Biochemist: A phenylalanine on a target loop sits among residues of both antibody chains. The target is the competence-specific genes regulator from Gammaproteobacteria, and the binder is an Fv.

Target: MSDFSDFLREQFSHLGDVSVRRMFGGAGLFCDGLMFALVADEVVYLKVDDHNRAAFEEKELEPFVYQRKAQPVTLSYHRAPEEIFDDPDAARYWGRLALDAAVRGRKT

Starting design: VH: EVQLVQSGAEVKKPGASVKVSCKASGYSITSLATHWVRQAPGQGLEWIGGIYLSIGLIKYRQKFQGRVTMTADTSTSTVYMELSSLRSEDTAVYYCARDSEIYSPGQSVVEIYVWGQGTLVTVSS VL: DVQVTQSPSSLSASVGDRVTITCRSSQSLEDFLFGDQLSWYLHKPGKAPQLLIYEASNRASGVPDRFSGSGSGTDFTLTISSLQPEDFATYYCMQDYKNPLTFGQGTKVEIK

Predicted complex (target, then binder):
């Protein structure tokens, strides 16, 4: 379905030129070549680092976890709060948090 | 031009390990996933696993977990697949392949899966 | 795991024939972000697999018009409208809706 992809691009369009790219049976959201979110099993996860982690932990937003060699591996992406889908101000706030984390990761 | 060039054929004894390399050119191996697929003689294609470096995602098919390790060296643009505790049924042609970069409608469509030439691994006593 | 099953396992055909291969998935492959996550590959001995169709119905770059894909959800079809000599190969469907990626068992197309 491309309609949900279009929705996500529009919802985060304030960040810049947002694209949705197919990845590993899921998708990534990119802004200016930087991945700031991933979509897996119909769930949107936002990029997290030490700078923005507290915001995600305060709302109890879980990290993306998958099994590798029978051990859980946690990625630096946490579930996006549901309000990003219905509230443009929420999408702006959380999207900016994610993109800033992605930018900081590129610069290290 | 996007290319994936794999290491040459290997002959191994049961219980040994093999490490197949896949050198990429024409794109960044950190920006797109690399898959590994094999075909045993007289059999169909079988996915082994994949690696996406920029997000730290590595997935293995369950039957290979514990015996397969995928790594990469970004300085040489090379992805590796190592399979340990080899058995005769691991005799196969092993392919690396770049993930498709298909965007949603209305955006650029990046070229579809690119495959390496294959590496024959023979396991015999 | 999502299983995909092809039919037939093999077939014999002449140059110019219309060939139809089906692929059935154990669950719907319809994706919220993209089309149906079903691809078709051509594979010849000694060669790497070649992508023909992605997202059920989209022809890959450089693939001749005689190849078409159709279907949705759980039932998919690859059609070759007029078989050519270079089309004798084994054809695979593949799903990448969920990991692990899985291939059908293959359909060998042989010259009659």
């Amino acid at each position: 379905m491309s309609d949900f992809s279009d929705f996500l691009r529009e919802q985060f369009s304030h960040l810049g030129d947002v694209s949705v790219r197919r990845m590993f049976g899921g998708a990534g959201l990119f802004c200016d070549g930087l991945m700031f979110a991933l979509v897996a099993d119909e769930v949107v996860y936002l990029k997290v680092d030490d700078h923005n982690r507290a915001a995600f932990e305060e709302k109890e937003l879980e990290p993306f976890v998958y099994q590798r060699k029978a051990q859980p591996v946690t990625l630096s992406y946490h579930r996006a709060p549901e309000e990003i889908f219905d509230d443009p101000d929420a999408a702006r706030y959380w999207g900016r948090l994610a993109l800033d984390a992605a930018v900081r990761g590129r610069k290290t | 031009e996007v290319q994936l060039v794999q290491s040459g054929a290997e002959v191994k004894k049961p219980g040994a390990s093999v490490k197949v390399s896949c050198k990429a050119s024409g794109y960044s191996i950190t920006s797109l996933a690399t898959h590994w697929v094999r075909q045993a003689p007289g059999q169909g294609l079988e996915w082994i696993g994949g690696i996406y470096l920029s997000i730290g995602l590595i997935k293995y098919r369950q039957k290979f977990q514990g015996r397969v390790t995928m790594t990469a060296d970004t300085s040489t643009s090379t992805v590796y697949m190592e399979l340990s505790s080899l058995r005769s049924e691991d005799t196969a042609v092993y392919y690396c392949a770049r993930d498709s970069e298909i965007y949603s409608p209305g955006q650029s469509v990046v070229e579809i899966y690119v495959w390496g030439q294959g590496t024959l691994v023979t396991v015999s006593s | 795991d999502v299983q995909v099953t092809q039919s037939p396992s093999s077939l014999s055909a002449s140059v110019g024939d219309r060939v139809t291969i089906t692929c059935r998935s154990s669950q719907s492959l319809e994706d919220f972000l993209f089309g149906d996550q079903l691809s078709w590959y051509l594979h010849k001995p000694g060669k790497a697999p070649q992508l023909l169709i992605y997202e059920a119905s989209n022809r890959a770059s450089g693939v001749p018009d005689r190849f078409s894909g159709s279907g949705s959800g759980t039932d998919f079809t690859l059609t070759i409208s007029s078989l050519q000599p270079e089309d004798f190969a084994t054809y695979y469907c593949m799903q990448d809706y969920k990991n692990p990626l899985t291939f059908g068992q293959g359909t060998k197309v042989e010259i009659k």

Structural biologist: That is F24. I number each chain sequentially and mark binder residues VH or VL, so unmarked residues are the target's. All structures and binding effects here are computed, not measured.

Biochemist: VH E101 forms a salt bridge with R21. What does VH E101→Y do to the interaction?

Structural biologist: It is predicted to loosen it greatly. The variant has no reliable pose, so its contacts can't be read, though losing the charge beside R21 may matter.

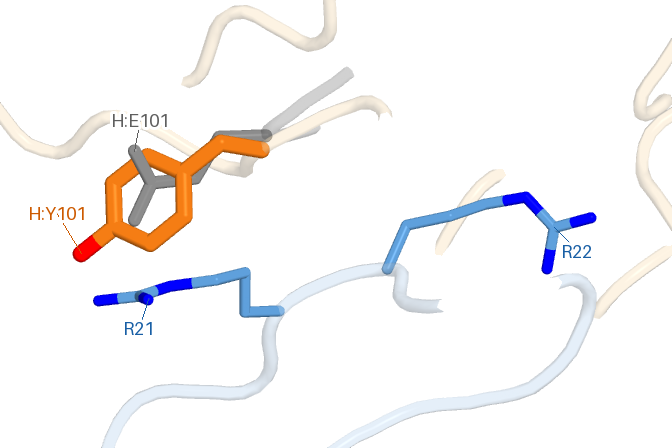
VH E101→Y near R21 and R22, with the variant overlaid on the earlier pose, the old side chain gray, the new orange and the target blue. Only one of the repeated predictions is pictured each time, with dashes for its possible hydrogen bonds; the description keeps to bonds found in a majority of the models.

Biochemist: VL L101 has no consistent target contact. How would you characterise VL L101→Y?

Structural biologist: Improved predicted binding, making this the best design so far. The tyrosine rests against F24 and hydrogen-bonds to the backbone of F24 and G25. VH E111 also engages this loop, while VL D96 loses its salt bridge to R22. A ring tipped with a hydroxyl probably suits an aromatic neighbour with accessible backbone.

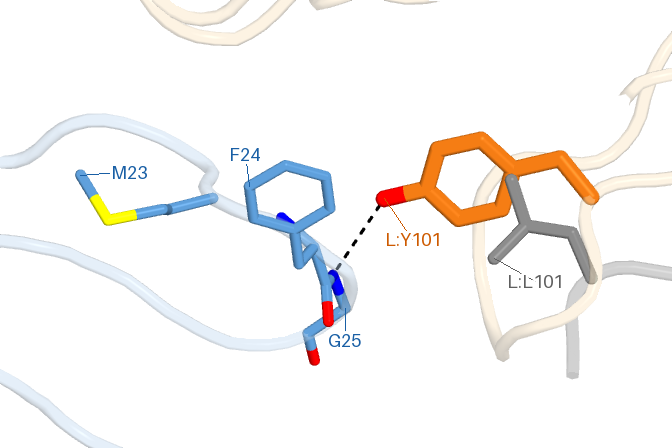
VL L101→Y with M23, F24 and G25.

Biochemist: With that tyrosine kept, which way does binding move with VL F32→I? The phenylalanine touches F4, V39 and E42, and its backbone bonds to S2.

Structural biologist: Downward, in the prediction. Isoleucine keeps F4 and E42 but loses V39 and S2, perhaps because a short, branched side chain can't span the patch.

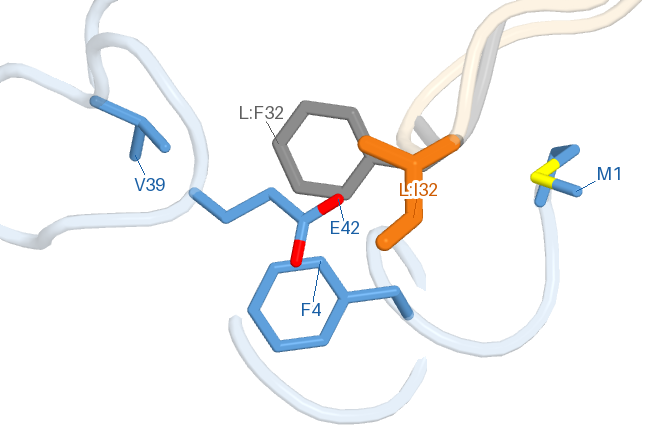
VL F32→I with M1, F4, V39 and E42.

Biochemist: VH G56 bonds through its backbone to Y66, and VH Q107 now has no stable partner. What do VH G56→D and VH Q107→Y do together?

Structural biologist: They tighten the modelled interaction greatly, and both join the best design so far. The aspartate keeps Y66 and adds a backbone bond and salt bridge to R68. The tyrosine lies against M1, S5, R9 and V20 and hydrogen-bonds to S5 and D6, while VH G106 and VH S108 pair with the backbone of V20. Charge pairing and a better anchored CDR-H3 could each help; I can't divide the credit.

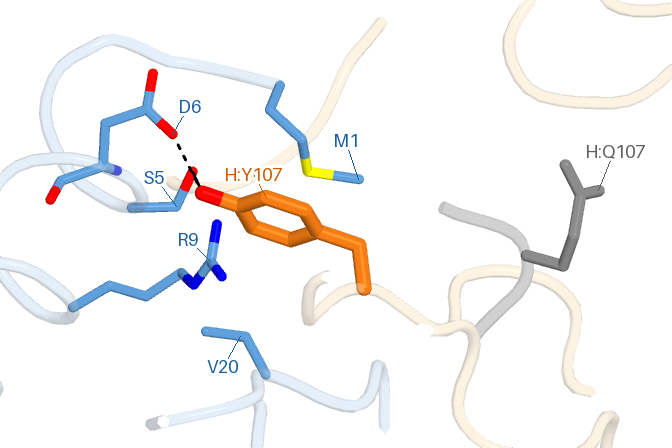
VH Q107→Y with M1, S5, D6, R9 and V20, the old binder overlaid on the new pose.

Biochemist: On that background, VL F34 contacts M1, V20, R22 and A27. What is the outcome of VL F34→G?

Structural biologist: Impaired predicted binding. Glycine only grazes S2, and the space the ring filled is probably left poorly packed.

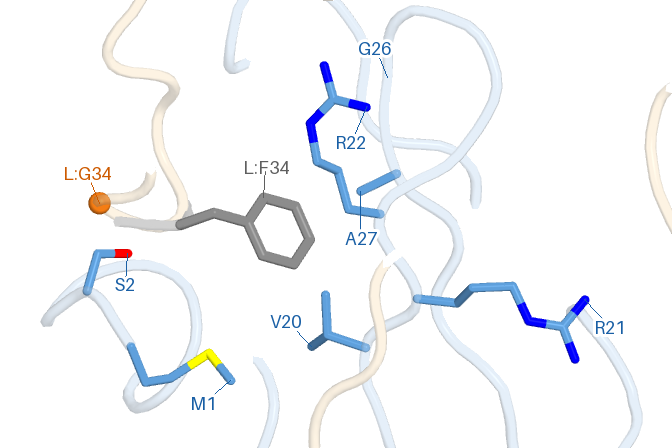
VL F34→G with M1, S2, V20, R22 and A27.

Biochemist: VH Y107 sits against M1, S5, D6, R9 and V20, and VH S108 bonds to R21 and the backbone of V20 and R22. Where does binding go with VH Y107→K plus VH S108→W?

Structural biologist: Steeply downward, as computed. Lysine touches only V20. Tryptophan keeps the backbone pairing but loses the hydrogen bond to R21, and the salt bridge from VH D99 to R21 goes too. Either edit could be responsible.

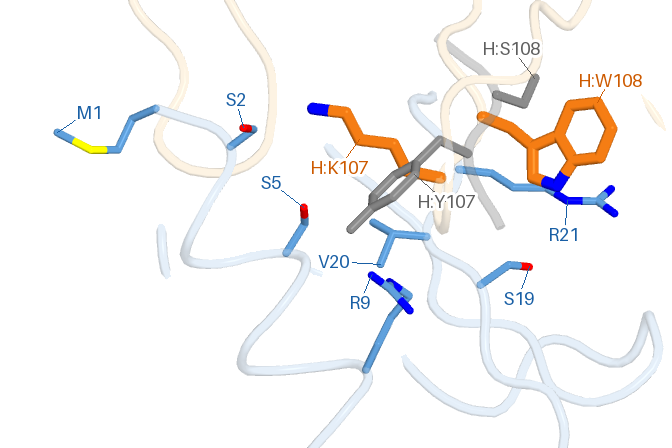
VH Y107→K and VH S108→W with M1, S5, R9, V20 and R21.

Biochemist: VH V110 has no regular contact, while VL L33 touches F4, S5 and V39 and bonds through its backbone to S2 and S5. What do VH V110→E and VL L33→F do to the interaction?

Structural biologist: They are predicted to loosen it greatly. The glutamate pairs with R21, and the phenylalanine also reaches L8, V20 and A27, but loses the S5 bond. VH D99 and VH S100 let go of R21, so the new acid may be competing with existing partners.

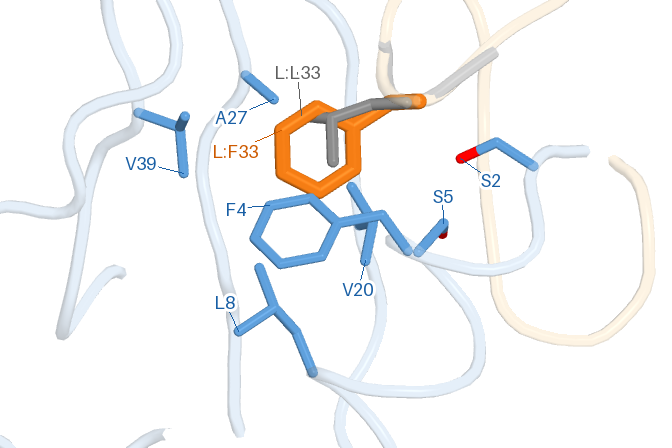
VL L33→F with F4, S5, L8, V20, A27 and V39.

Biochemist: How would you characterise VH E101→Y with VL L33→F? That glutamate now only brushes R21, and the leucine lies against F4, S5 and V39.

Structural biologist: Severely impaired binding, in the model. The tyrosine hydrogen-bonds to R21 and the phenylalanine again reaches further, yet R21 loses VH D99 and VH S100. The new contacts apparently don't repay the lost ones.

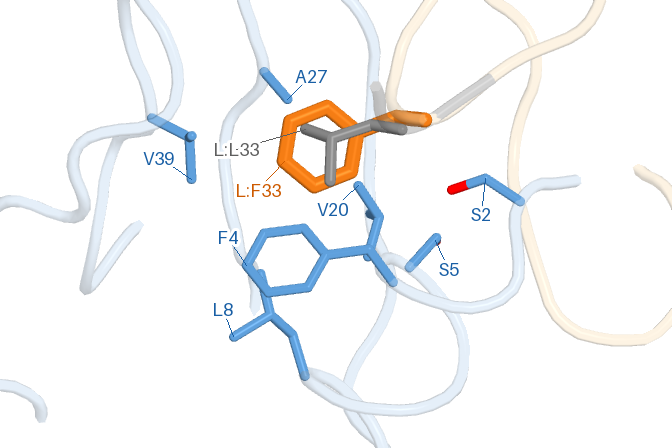
VL L33→F with S2, F4, S5, L8, V20, A27 and V39.

Biochemist: Which way does binding move with VH E101→Y alone, from that same glancing contact with R21?

Structural biologist: Downward, by prediction. The ring leans on R21, which again parts from VH D99 and VH S100, so its bulk may disturb that arrangement. The drop is smaller than for the pair, suggesting that VL L33→F adds a cost there.

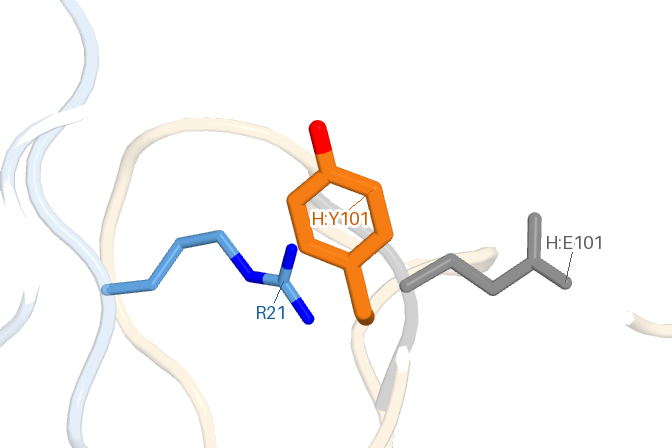
VH E101→Y beside R21.

Biochemist: VH G106 pairs backbone to backbone with V20. What does VH G106→L do to the interaction?

Structural biologist: It loosens the computed interaction sharply. Leucine finds no lasting contact, and neighbouring CDR-H3 bonds to R9 and R21 disappear. The loop probably needs a backbone shape that glycine adopts easily.

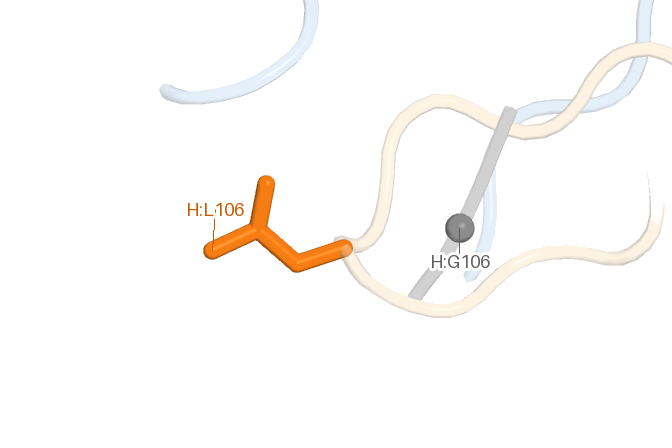
VH G106→L, with the old binder overlaid on the new pose and no target residue near enough to draw.

Biochemist: What is the outcome of VH Y107→W with VL N99→Y? The tyrosine bonds to S5 and D6 amid M1, R9 and V20, and the asparagine touches F24.

Structural biologist: Greatly impaired predicted binding. Tryptophan retains only M1, and the new VL tyrosine has no steady hold on the target. Tryptophan lacks the hydroxyl, and both replacements may be too large, but their effects aren't separated.

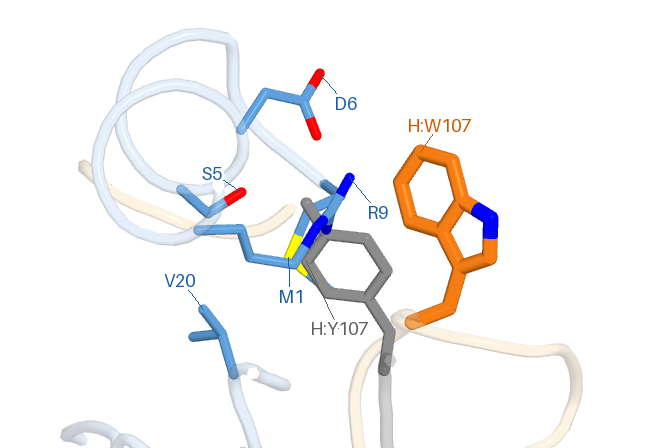
VH Y107→W with M1, S5, D6, R9 and V20.

Biochemist: Starting again from VL L33 against F4, S5 and V39, and VL N99 against F24, where does binding go with VL L33→F plus VL N99→T?

Structural biologist: Downward, in the model. Threonine keeps F24, and phenylalanine adds L8 and A27 but gives up some backbone bonding to S2 and S5. M1 loses VH V109 and VL F34, so the target's N-terminus may be displaced.

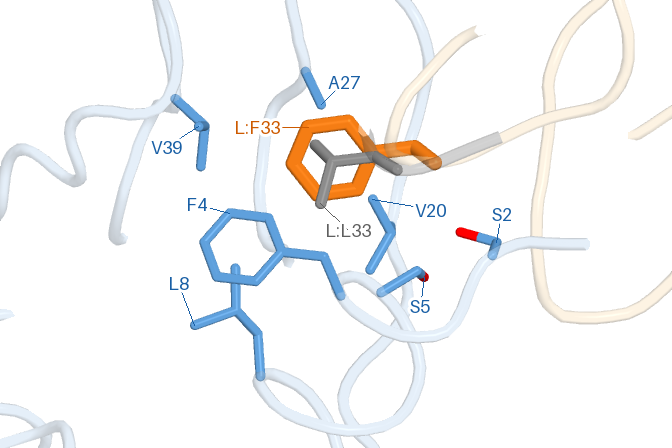
VL L33→F with S2, F4, S5, L8, A27 and V39.

Biochemist: VH E111 lies along R22 and M23 and hydrogen-bonds to the backbone of F24. What does VH E111→I do?

Structural biologist: It is expected to loosen the interaction greatly. Isoleucine makes no stable contact. Its side chain can't accept a hydrogen bond, which likely costs the F24 loop an anchor.

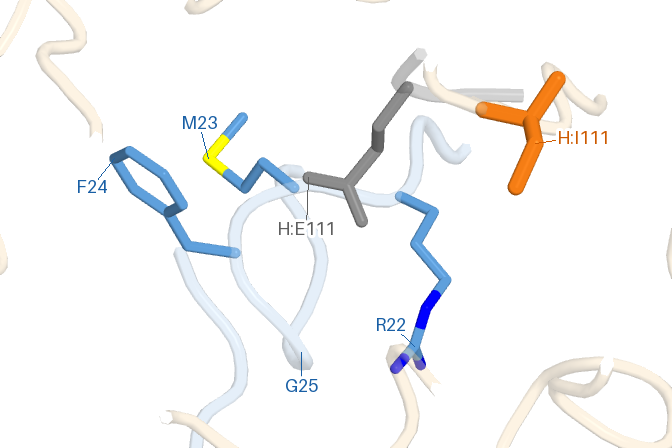
VH E111→I with R22, M23, F24 and G25.

Biochemist: How would you characterise VH S108→W alone, replacing the serine that bonds to V20, R21 and R22?

Structural biologist: Severely impaired binding, as predicted. Tryptophan keeps the V20 bond and touches R21, but loses the hydrogen bonds to R21 and R22. This edit suffices for a large loss, probably because only a small polar side chain fits beside that strand.

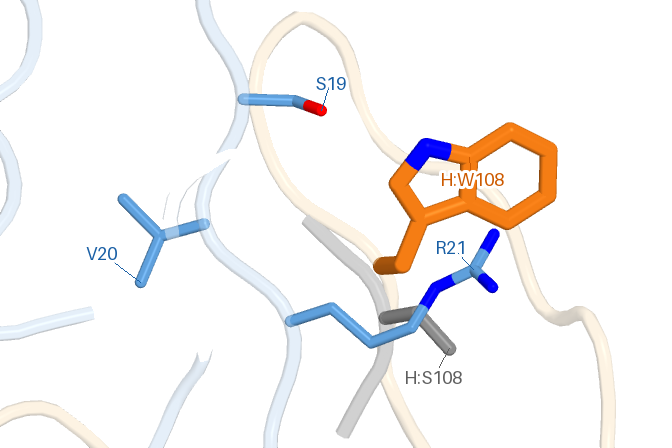
VH S108→W with S19, V20 and R21.

Biochemist: VH A33 touches F24, and VL L33 touches F4, S5 and V39. Which way does binding move with VH A33→I plus VL L33→F?

Structural biologist: Predicted binding moves downward. Isoleucine adds M23 and phenylalanine adds V20 and A27, but VH H35 leaves F24 and some backbone bonding to S2 and S5 goes. Crowding at either position is plausible.

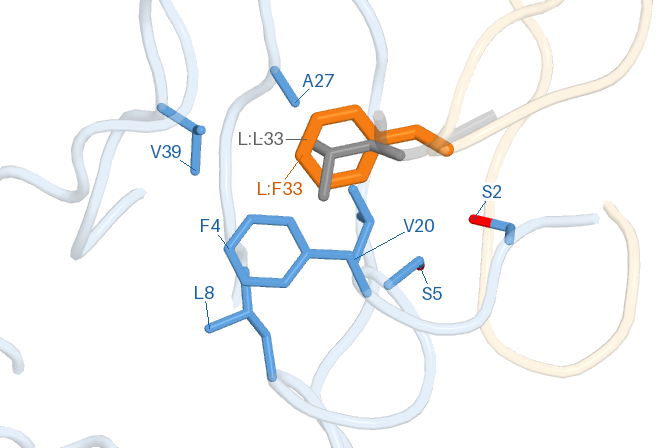
VL L33→F with S2, F4, S5, V20, A27 and V39.

Biochemist: VH G50 scarcely reaches F24. What does VH G50→M do to the interaction?

Structural biologist: It loosens it greatly, in the prediction. Methionine contacts F24, as does VH Y52, but VH H35 and VH K59 no longer do. Glycine probably leaves room that the ring needs to seat properly.

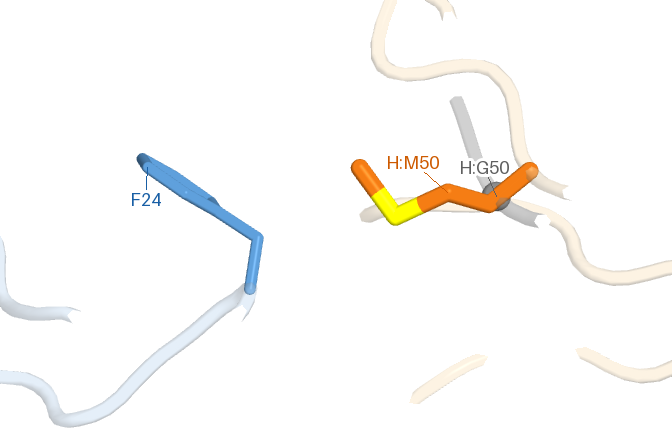
VH G50→M beside F24.

Biochemist: VH S28 has no persistent contact, and VL F34 rests on M1, V20, R22 and A27. What is the outcome of VH S28→T with VL F34→G?

Structural biologist: Greatly impaired computed binding. Glycine again only skims S2, and R21 loses VH D99 and VH S100. The missing ring likely contributes, but the contacts don't explain why the pair fares worse than VL F34→G alone.

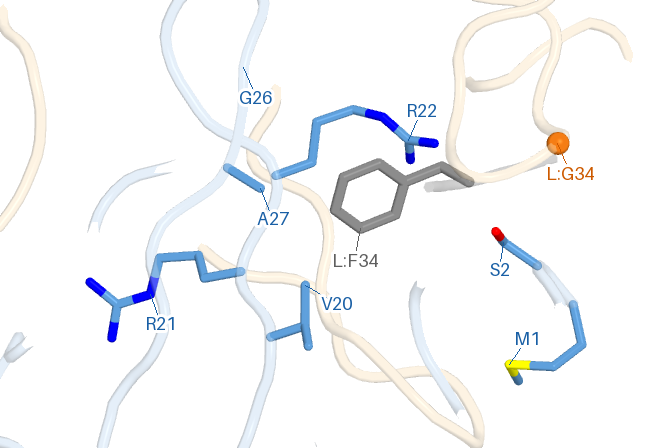
VL F34→G with M1, S2, V20, R21, R22 and A27.

Biochemist: Which design is best overall?

Structural biologist: The one carrying VL L101→Y, VH G56→D and VH Q107→Y. It is predicted to bind far better than the start, and its interface is modelled with confidence.

Final design: VH: EVQLVQSGAEVKKPGASVKVSCKASGYSITSLATHWVRQAPGQGLEWIGGIYLSIDLIKYRQKFQGRVTMTADTSTSTVYMELSSLRSEDTAVYYCARDSEIYSPGYSVVEIYVWGQGTLVTVSS VL: DVQVTQSPSSLSASVGDRVTITCRSSQSLEDFLFGDQLSWYLHKPGKAPQLLIYEASNRASGVPDRFSGSGSGTDFTLTISSLQPEDFATYYCMQDYKNPYTFGQGTKVEIK

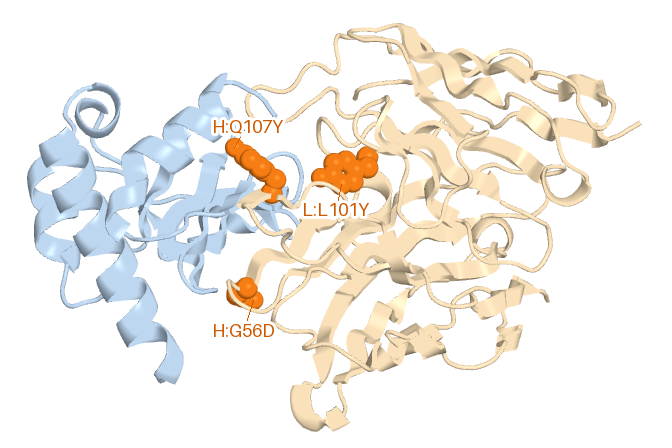
The whole final complex, with the target pale blue, the binder pale orange and the side chains changed from the start as orange spheres.

Biochemist: So what does this target want from a binder?

Structural biologist: Around F24, the predictions favor side chains that bond to the loop's backbone, tyrosine at VL 101 and glutamate at VH 111, with VH G50 leaving room for the ring. Along V20 to R22, they favor small residues, VH G106 and VH S108, whose backbones pair with the strand while VH D99 holds R21.

Near the N-terminal helix, they favor aromatic VL F32 and VL F34 with leucine between them. Tyrosine at VH 107 and an aspartate at VH 56 facing R68 are favored as a pair.

They argue against trimming those VL rings or adding bulk at VH 50, VH 101, VH 106 or VH 108. Every variant with VL L33→F also falls behind, though that edit never appears alone. Extra contacts are not enough here: many variants with weaker predicted binding gain some while disturbing the bonds around R21.